The site poses a problem of mixed chemistry: a binder must cover exposed hydrophobic side chains while satisfying the acidic groups, small polar residues and open backbone between them. The target is a carboxypeptidase regulatory-like domain-containing protein from Planctomycetes bacterium Pan216, and the binder is a nanobody. All structures and outcomes are computed, and none is measured by experiment.

Target sequence: MKGLARRRVVGLLLLGLALPACGELMQPSTYPVSGTVTYNGDPLREGVITFHPDNGRAAYGRIKNGHIVDVTTFREGDGALPGHHRVVIEASTEDPNDPFNSFSMLPIEYASPGTSGLEAELTSARGNTLSFELTDREQ

Starting nanobody: EVQLVESGGGLVQAGESLRLSCAASGSFSSNTSAGWYRQPPGKQREGVAAILLFGIIIYAESVKGRFAISKANAKNTVYLQMNSLRPEDTAVYYCKVNQGRTEYWGQGTQVTVSS

Here is the predicted structure of the unmutated complex.
């Protein structure tokens, strides 16, 4: 981003104030991410989605009633870094007969960036809207 | 295919500690849940402790505060630290691992606690 804000660099002795917002000024820009997730044609009721960029901090989101929400990298809901991401999706179900047991609703391959086969190209443009259609993979 | 091998069982006196290990032949991932079950003599198998998906840890009331479950993903191993053992903890202890939708069980290791 080429800011036009260089005009007031004349206040070059802003030394003391150069750091107050360091975290915000030094943070990479992130962009909103939304979308849908289905499993065997049905909306995935609950789950967790992770966006692993080639470089930088991963983003984590929730899946609720088939919708990707609350994708977060640095501050709640701020989205994900731009660029290529390998995507991981996880969902669990409880065992009604055994409270010490839970298991994945999804094939295990979706739980690793190396095996999921899920990808997203995120941009600085508004409306990174994604669609992931998960299936029972032939294993 | 995942194979599970329990170790660390044996005969101990009441009040002592044991650490059970469950080594898996496959790799653990974030999609792996694990647990320990036990079968006391003449009783049905019961849950003891589990690390569920998303890191939720639960314990049976009878062991809460005395037992601790942990998982070392780099070693593909699940542990059960058993402190302040009591005669009623005597049982065959089984490791169980869920990987994806598939459930794997170990063959069990005997723990005997004498007074």
């Amino acid at each position: 981003m080429k800011g036009l804000a260089r005009r007031r660099v004349v206040g070059l002795l802003l030394l003391g104030l150069a750091l107050p917002a360091c975290g915000e000024l030094m943070q990479p820009s992130t962009y909103p991410v939304s979308g849908t997730v289905t499993y065997n044609g049905d909306p995935l009721r609950e789950g967790v989605i992770t966006f692993h960029p080639d470089n930088g901090r991963a983003a984590y989101g929730r899946i609720k009633n088939g919708h990707i929400v609350d994708v977060t990298t640095f501050r709640e809901g701020d989205g994900a870094l731009p660029g290529h991401h390998r995507v991981v999706i996880e969902a669990s179900t409880e065992d009604p007969n055994d409270p010490f047991n839970s298991f994945s609703m999804l094939p295990i391959e979706y739980a690793s960036p190396g095996t999921s086969g899920l990808e997203a190209e995120l941009t600085s443009a508004r409306g990174n809207t994604l669609s992931f259609e998960l299936t029972d993979r032939e294993q | 295919e995942v194979q599970l091998v329990e170790s660390g069982g044996g005969l101990v006196q009441a009040g002592e500690s044991l650490r059970l290990s469950c080594a898996a032949s496959g790799s653990f991932s974030s999609n792996t849940s694990a647990g320990w079950y036990r079968q006391p003599p003449g009783k049905q198998r019961e849950g003891v402790a589990a690390i569920l998906l998303f890191g939720i840890i639960i314990y049976a009331e009878s062991v809460k505060g005395r037992f601790a479950i942990s998982k070392a993903n780099a070693k593909n191993t699940v542990y059960l630290q058993m402190n302040s053992l009591r005669p009623e903890d005597t049982a065959v202890y089984y490791c169980k691992v869920n990987q994806g939708r598939t459930e794997y069980w170990g063959q069990g290791t005997q723990v005997t606690v004498s007074s």

Numbering is sequential along each chain and follows no antibody scheme. Mutations are always in the binder, and the contact partners named for them belong to the target.

The first mutant changes leucine 53 to asparagine in CDR2 and arginine 101 to methionine in CDR3. The leucine rests on target Ser92, while the arginine hydrogen-bonds to Tyr39 and forms a salt bridge with Asp136. In essence, the pair leaves predicted binding where it was, and the starting design remains the running best. The asparagine bonds to Ser92 and Ser102, and the methionine lies against Leu106, possibly offsetting the lost salt bridge.

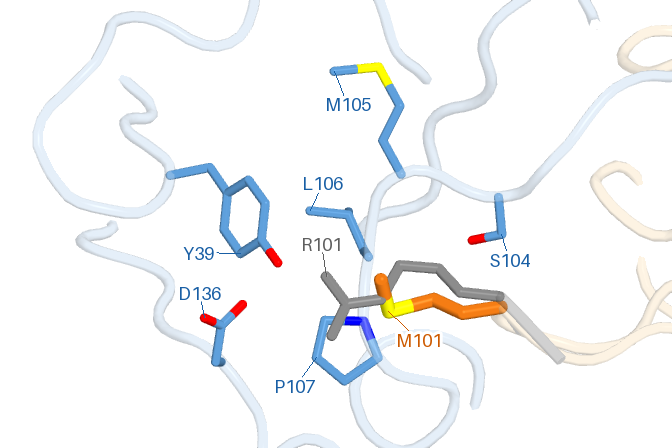
Arginine 101 to methionine near target Tyr39, Leu106 and Asp136, with the old side chain gray, the new one orange and target residues blue. These views use one predicted model apiece and draw its polar contacts as dashes; the discussion ignores those that don't recur across predictions.

The next mutant combines asparagine 31 to leucine (CDR1), tyrosine 59 to proline (CDR2) and lysine 96 to histidine (CDR3). The asparagine bonds to target Ser104 and touches Ala111, the tyrosine grazes Phe100, and the lysine bonds to Asn101. As for this combination, the binder is predicted to bind better, and all three mutations are carried forward. None of the new side chains makes a firm contact, but binder Thr32 gains backbone bonds with target Ser102 and contact with Phe103. The benefit may therefore come from a reseated CDR1.

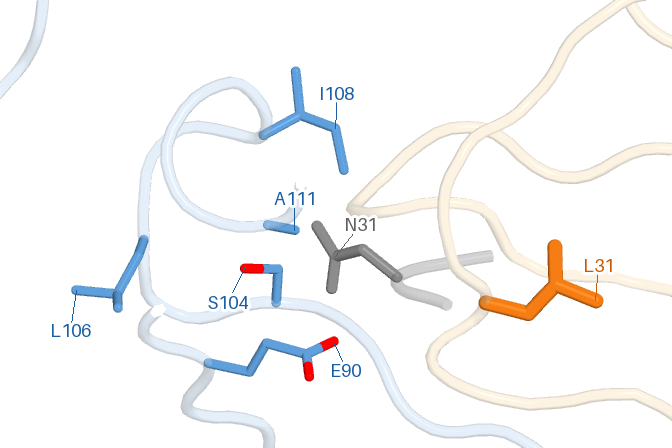
Asparagine 31 to leucine, with target Ser104 and Ala111.

Alanine 50 to valine and phenylalanine 54 to histidine follow, both in CDR2. The alanine sits against target Phe100, and the phenylalanine covers Gly47 and Val48. With these mutations, predicted affinity falls, and the running best stands. The valine still meets Phe100, whereas the histidine trades the nonpolar patch for a bond to Glu90. Binder Ile58 loses Phe100, so either crowding there or the uncovered patch could be responsible.

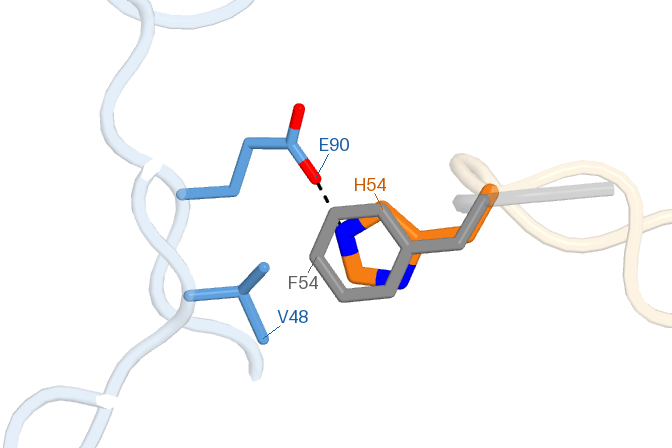
Phenylalanine 54 to histidine near target Val48 and Glu90, with the old binder superposed on the new pose.

Arginine 101 to leucine is tested alone. In the running best, this arginine bonds to the backbone of target Ser104 and Met105. The mutation pushes predicted binding sharply downward and is dropped. No reliable pose emerges, leaving no contacts to interpret. Leucine cannot make those side-chain bonds, but neither can the methionine tolerated in the earlier background, so reach and flexibility may also matter.

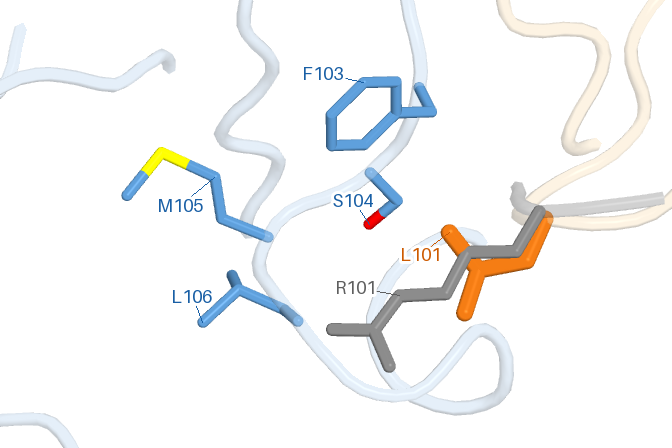
Arginine 101 to leucine beside target Ser104 and Met105, with the mutant superposed on the earlier design's pose.

Leucine 52 to methionine alters a CDR2 residue that only brushes the target loop from Pro99 to Ser102. As for this mutation, the binder ends up binding better in the model, and the mutant becomes the running best. Methionine settles against Phe100 and Asn101, probably because its longer, flexible chain closes a gap.

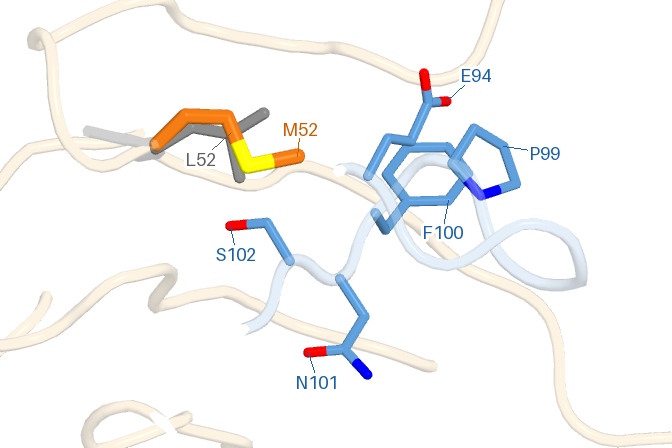
Leucine 52 to methionine, with target Phe100 and Asn101.

Serine 33 to isoleucine, in CDR1, comes with histidine 96 to lysine. The serine bonds to target Asn101 and the Ser102 backbone, and the histidine leans on Asn101. With this pair, computed affinity falls steeply, and neither mutation is kept. The lysine regains its bond to Asn101, but the isoleucine makes only glancing contact, the pose shifts, and binder Thr32 loses its bonds to Ser102. Loss of the serine hydroxyl is a plausible cause.

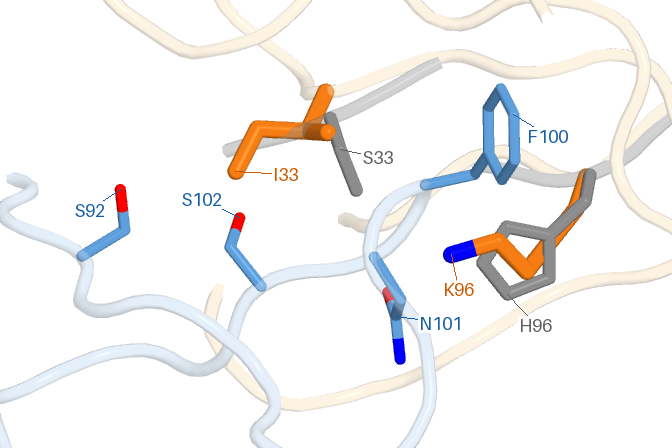
Serine 33 to isoleucine and histidine 96 to lysine near target Asn101 and Ser102, with the old binder superposed on the new pose.

Phenylalanine 54 to leucine and isoleucine 58 to valine shrink two CDR2 side chains, the former on target Gly47 and Val48 and the latter on Phe100. Overall, the pair moves predicted binding upward, giving a new running best. The leucine lies against Glu46 and Val48, and the valine keeps Phe100. Smaller hydrophobic groups may fit more comfortably, although their contributions cannot be separated.

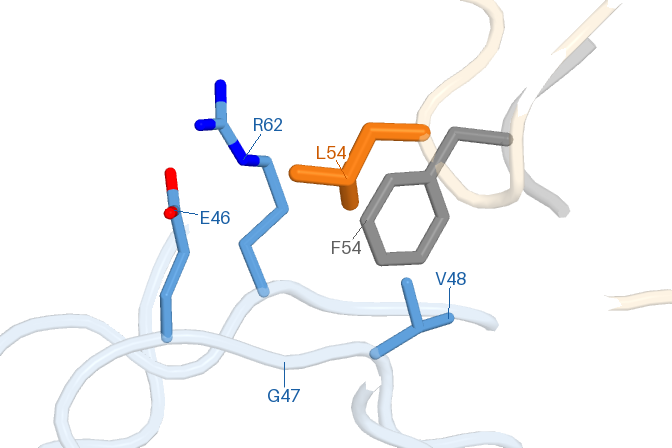
Phenylalanine 54 to leucine, with target Glu46, Gly47 and Val48.

Another mutant joins serine 30 to asparagine, leucine 31 to asparagine, leucine 53 to tyrosine and glycine 100 to tryptophan. The serine bonds to the target Ala111 backbone, leucine 31 skims Glu90, leucine 53 spans Glu90 to Ser92, and the CDR3 glycine pairs with the Ser104 backbone. As for this set, the binder is expected to bind far worse, and it is discarded. The tryptophan reaches Glu90, Ser104, Ile108 and Ala111, but neither asparagine holds a contact and the tyrosine retains only Ser92. Binder His96 and Glu103 lose target Asn101, suggesting that the added bulk displaces CDR3.

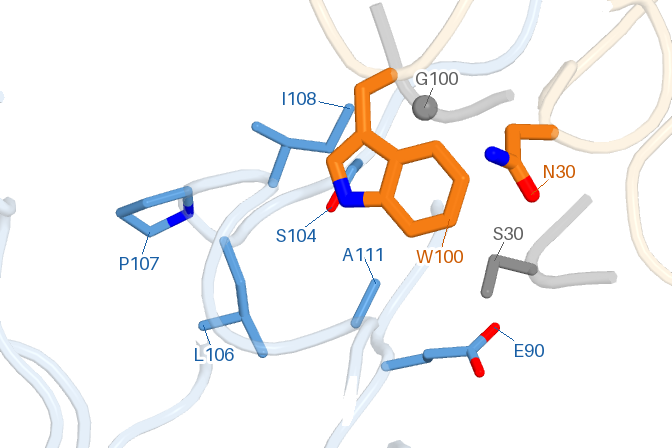
Glycine 100 to tryptophan and serine 30 to asparagine, with target Ser104, Ile108 and Ala111.

Threonine 32 to histidine replaces a CDR1 residue that touches target Ser92, Phe103 and Ser104 and makes backbone bonds with Ser102. With this mutation, predicted affinity stays about the same, and the running best is unchanged. The histidine bonds to Ser92 and keeps the surrounding packing, while binder His96 and Glu103 release target Asn101. Gains and losses appear to cancel.

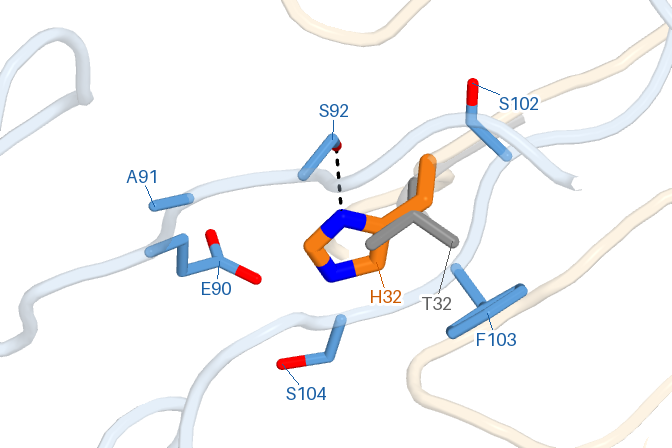
Threonine 32 to histidine, with target Ser92, Ser102, Phe103 and Ser104.

Threonine 32 to histidine is then paired with serine 33 to alanine, altering both CDR1 residues that bond to target Ser102. In essence, the pair drives predicted binding far downward and is rejected. The histidine turns to Glu90, and the alanine scarcely reaches Ser102. Because the histidine alone is neutral, the loss points to the missing hydroxyl, which seems to hold CDR1 in register.

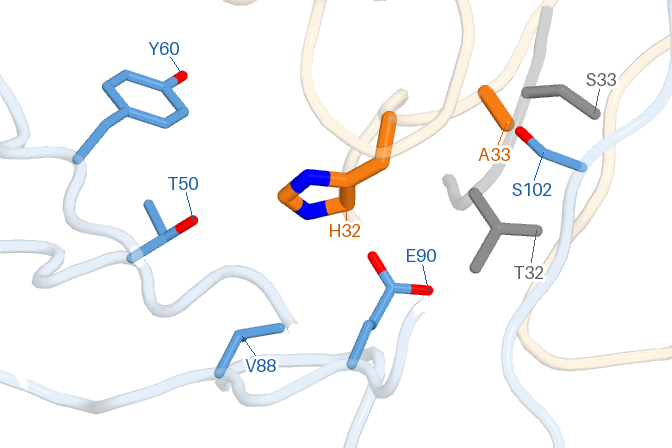
Threonine 32 to histidine and serine 33 to alanine near target Glu90 and Ser102, with the old binder superposed on the new pose.

Serine 33 to glutamate accompanies methionine 52 to leucine and leucine 53 to phenylalanine. The original residues engage target Asn101 and Ser102, Phe100, and Glu90 to Ser92, respectively. As for these mutations, the binder ends up far weaker in the prediction, and none is retained. The phenylalanine adds Val48, but the leucine leaves Phe100 and the glutamate touches Asn101 without bonding. Both losses agree with the earlier preferences for binder Ser33 and Met52.

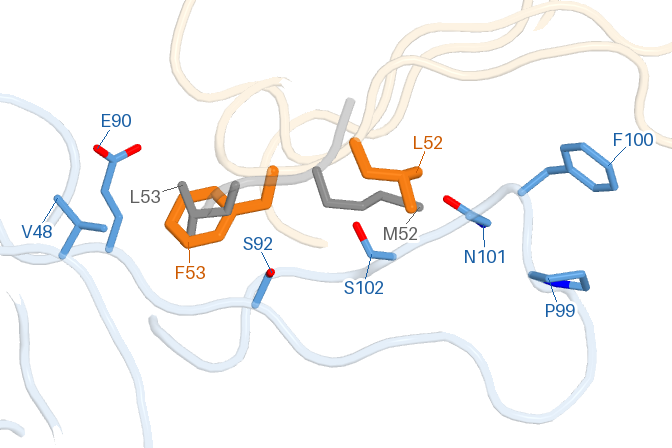
Leucine 53 to phenylalanine and methionine 52 to leucine, with target Val48, Ser92, Phe100 and Asn101.

The following mutant carries threonine 32 to aspartate, leucine 54 to isoleucine, proline 59 to valine and glycine 100 to tyrosine. The threonine and glycine bond to the target backbone at Ser102 and Ser104, the leucine covers Glu46 and Val48, and the proline grazes Phe100. With this set, modelled affinity falls, and the running best holds. The aspartate bonds to Ser92, the isoleucine leaves Val48 for a backbone bond to Arg62, and the valine remains peripheral. The tyrosine reaches Ile108 and Ala111 but loses the backbone pairing. As with tryptophan, CDR3 contacts to Asn101 disappear, again possibly through crowding.

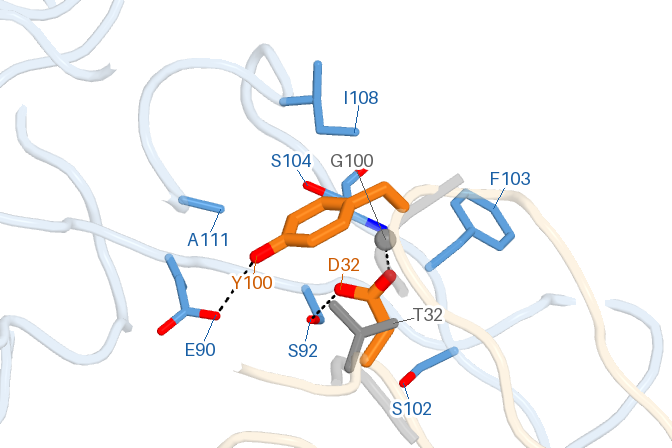
Threonine 32 to aspartate and glycine 100 to tyrosine, with target Ser92, Ser104, Ile108 and Ala111.

Leucine 53 to phenylalanine is next combined with arginine 101 to glutamine. The leucine lies along target Glu90 to Ser92, and the arginine now only skirts Phe103 to Leu106. Together, the mutations push predicted binding strongly downward and are set aside. The phenylalanine reaches Val48, and the glutamine bonds to the Ser104 backbone. These contacts do not explain the loss.

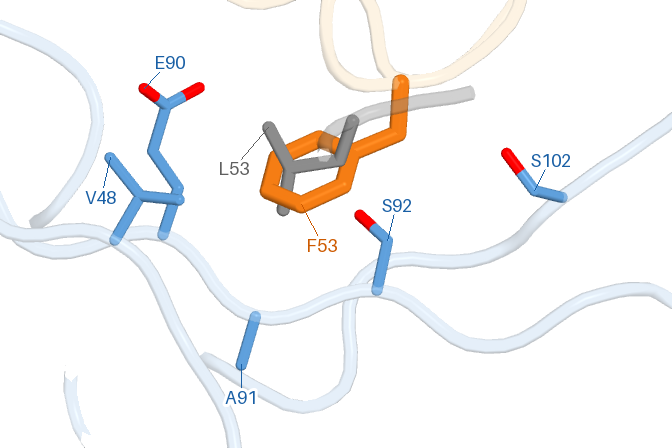
Leucine 53 to phenylalanine, with target Val48, Glu90 and Ser92.

Serine 30 to threonine, alanine 50 to tryptophan, valine 58 to asparagine and asparagine 98 to tyrosine span all three CDRs. The serine bonds to the target Ala111 backbone, the alanine and valine flank Phe100, and the asparagine bonds to Asn101 and Ser102 while touching Phe103. As for this mutant, the binder is predicted to bind much worse, and it is abandoned. The model finds no dependable placement. Large rings at positions 50 and 98 may obstruct the target loop, but no single mutation can be blamed.

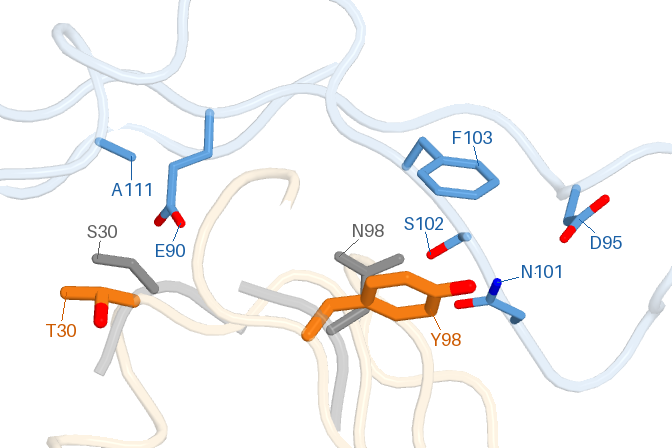
Asparagine 98 to tyrosine and serine 30 to threonine near target Asn101, Ser102 and Ala111, with the mutant superposed on the earlier design's pose.

Threonine 32 to histidine and leucine 53 to phenylalanine return alongside isoleucine 56 to arginine and proline 59 to tyrosine. The threonine and leucine meet the target around Ser92, the CDR2 isoleucine has no lasting partner, and the proline lightly touches Phe100. With these mutations, predicted affinity rises, and all are kept. The histidine bonds to Ser92, the phenylalanine extends to Val48, the arginine forms a salt bridge with Glu94, and the tyrosine stays marginal. The charge pair and wider packing plausibly help, though neither is isolated. Since phenylalanine is tolerated here, glutamine 101 becomes the likelier cause of the earlier loss.

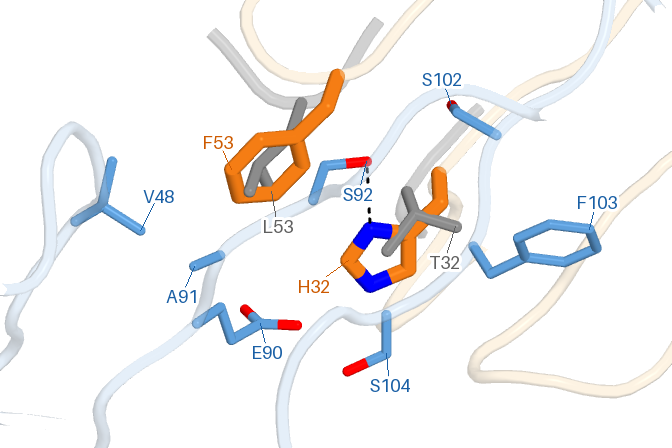
Threonine 32 to histidine and leucine 53 to phenylalanine, with target Val48, Glu90, Ser92 and Phe103.

This mutant is the overall best. It is predicted to bind far better than the starting design, with moderate confidence in the modelled interface.

Final sequence: EVQLVESGGGLVQAGESLRLSCAASGSFSSLHSAGWYRQPPGKQREGVAAIMFLGRIVYAESVKGRFAISKANAKNTVYLQMNSLRPEDTAVYYCHVNQGRTEYWGQGTQVTVSS

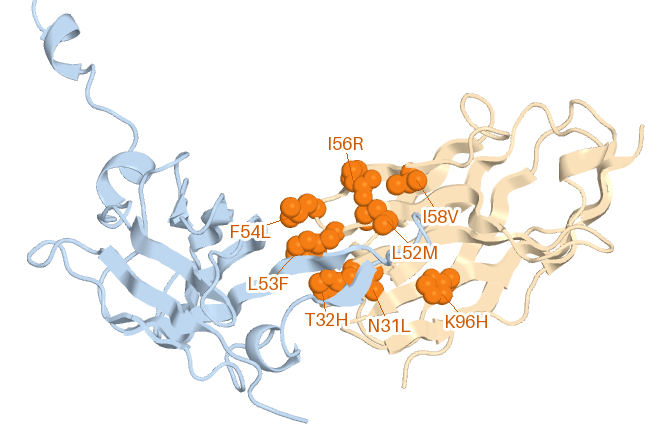
The final complex, with the target pale blue, the binder pale orange and side chains that differ from the start as orange spheres.

The predictions favor a binder that grips the target segment from Asp98 to Met105. Target Phe100 is enclosed by binder Tyr37, Ala50, Met52 and Val58, with the flexible methionine preferred over leucine. Target Asn101 and the Ser102 backbone call for compact hydrogen-bonding partners, supplied by binder Ser33 and Asn98. Binder Gly100 and the long side chain of Arg101 engage the target backbone at Ser104 and Met105.

On the adjoining strands, the models favor hydrophobic binder residues at 53 and 54, accept threonine or histidine at 32 against target Ser92, and accommodate arginine at 56 opposite target Glu94. They argue against replacing binder Ser33 or shortening Arg101 to leucine or glutamine. Less certainly, since these mutations come only in combinations, they disfavor added bulk at binder positions 50, 98 and 100.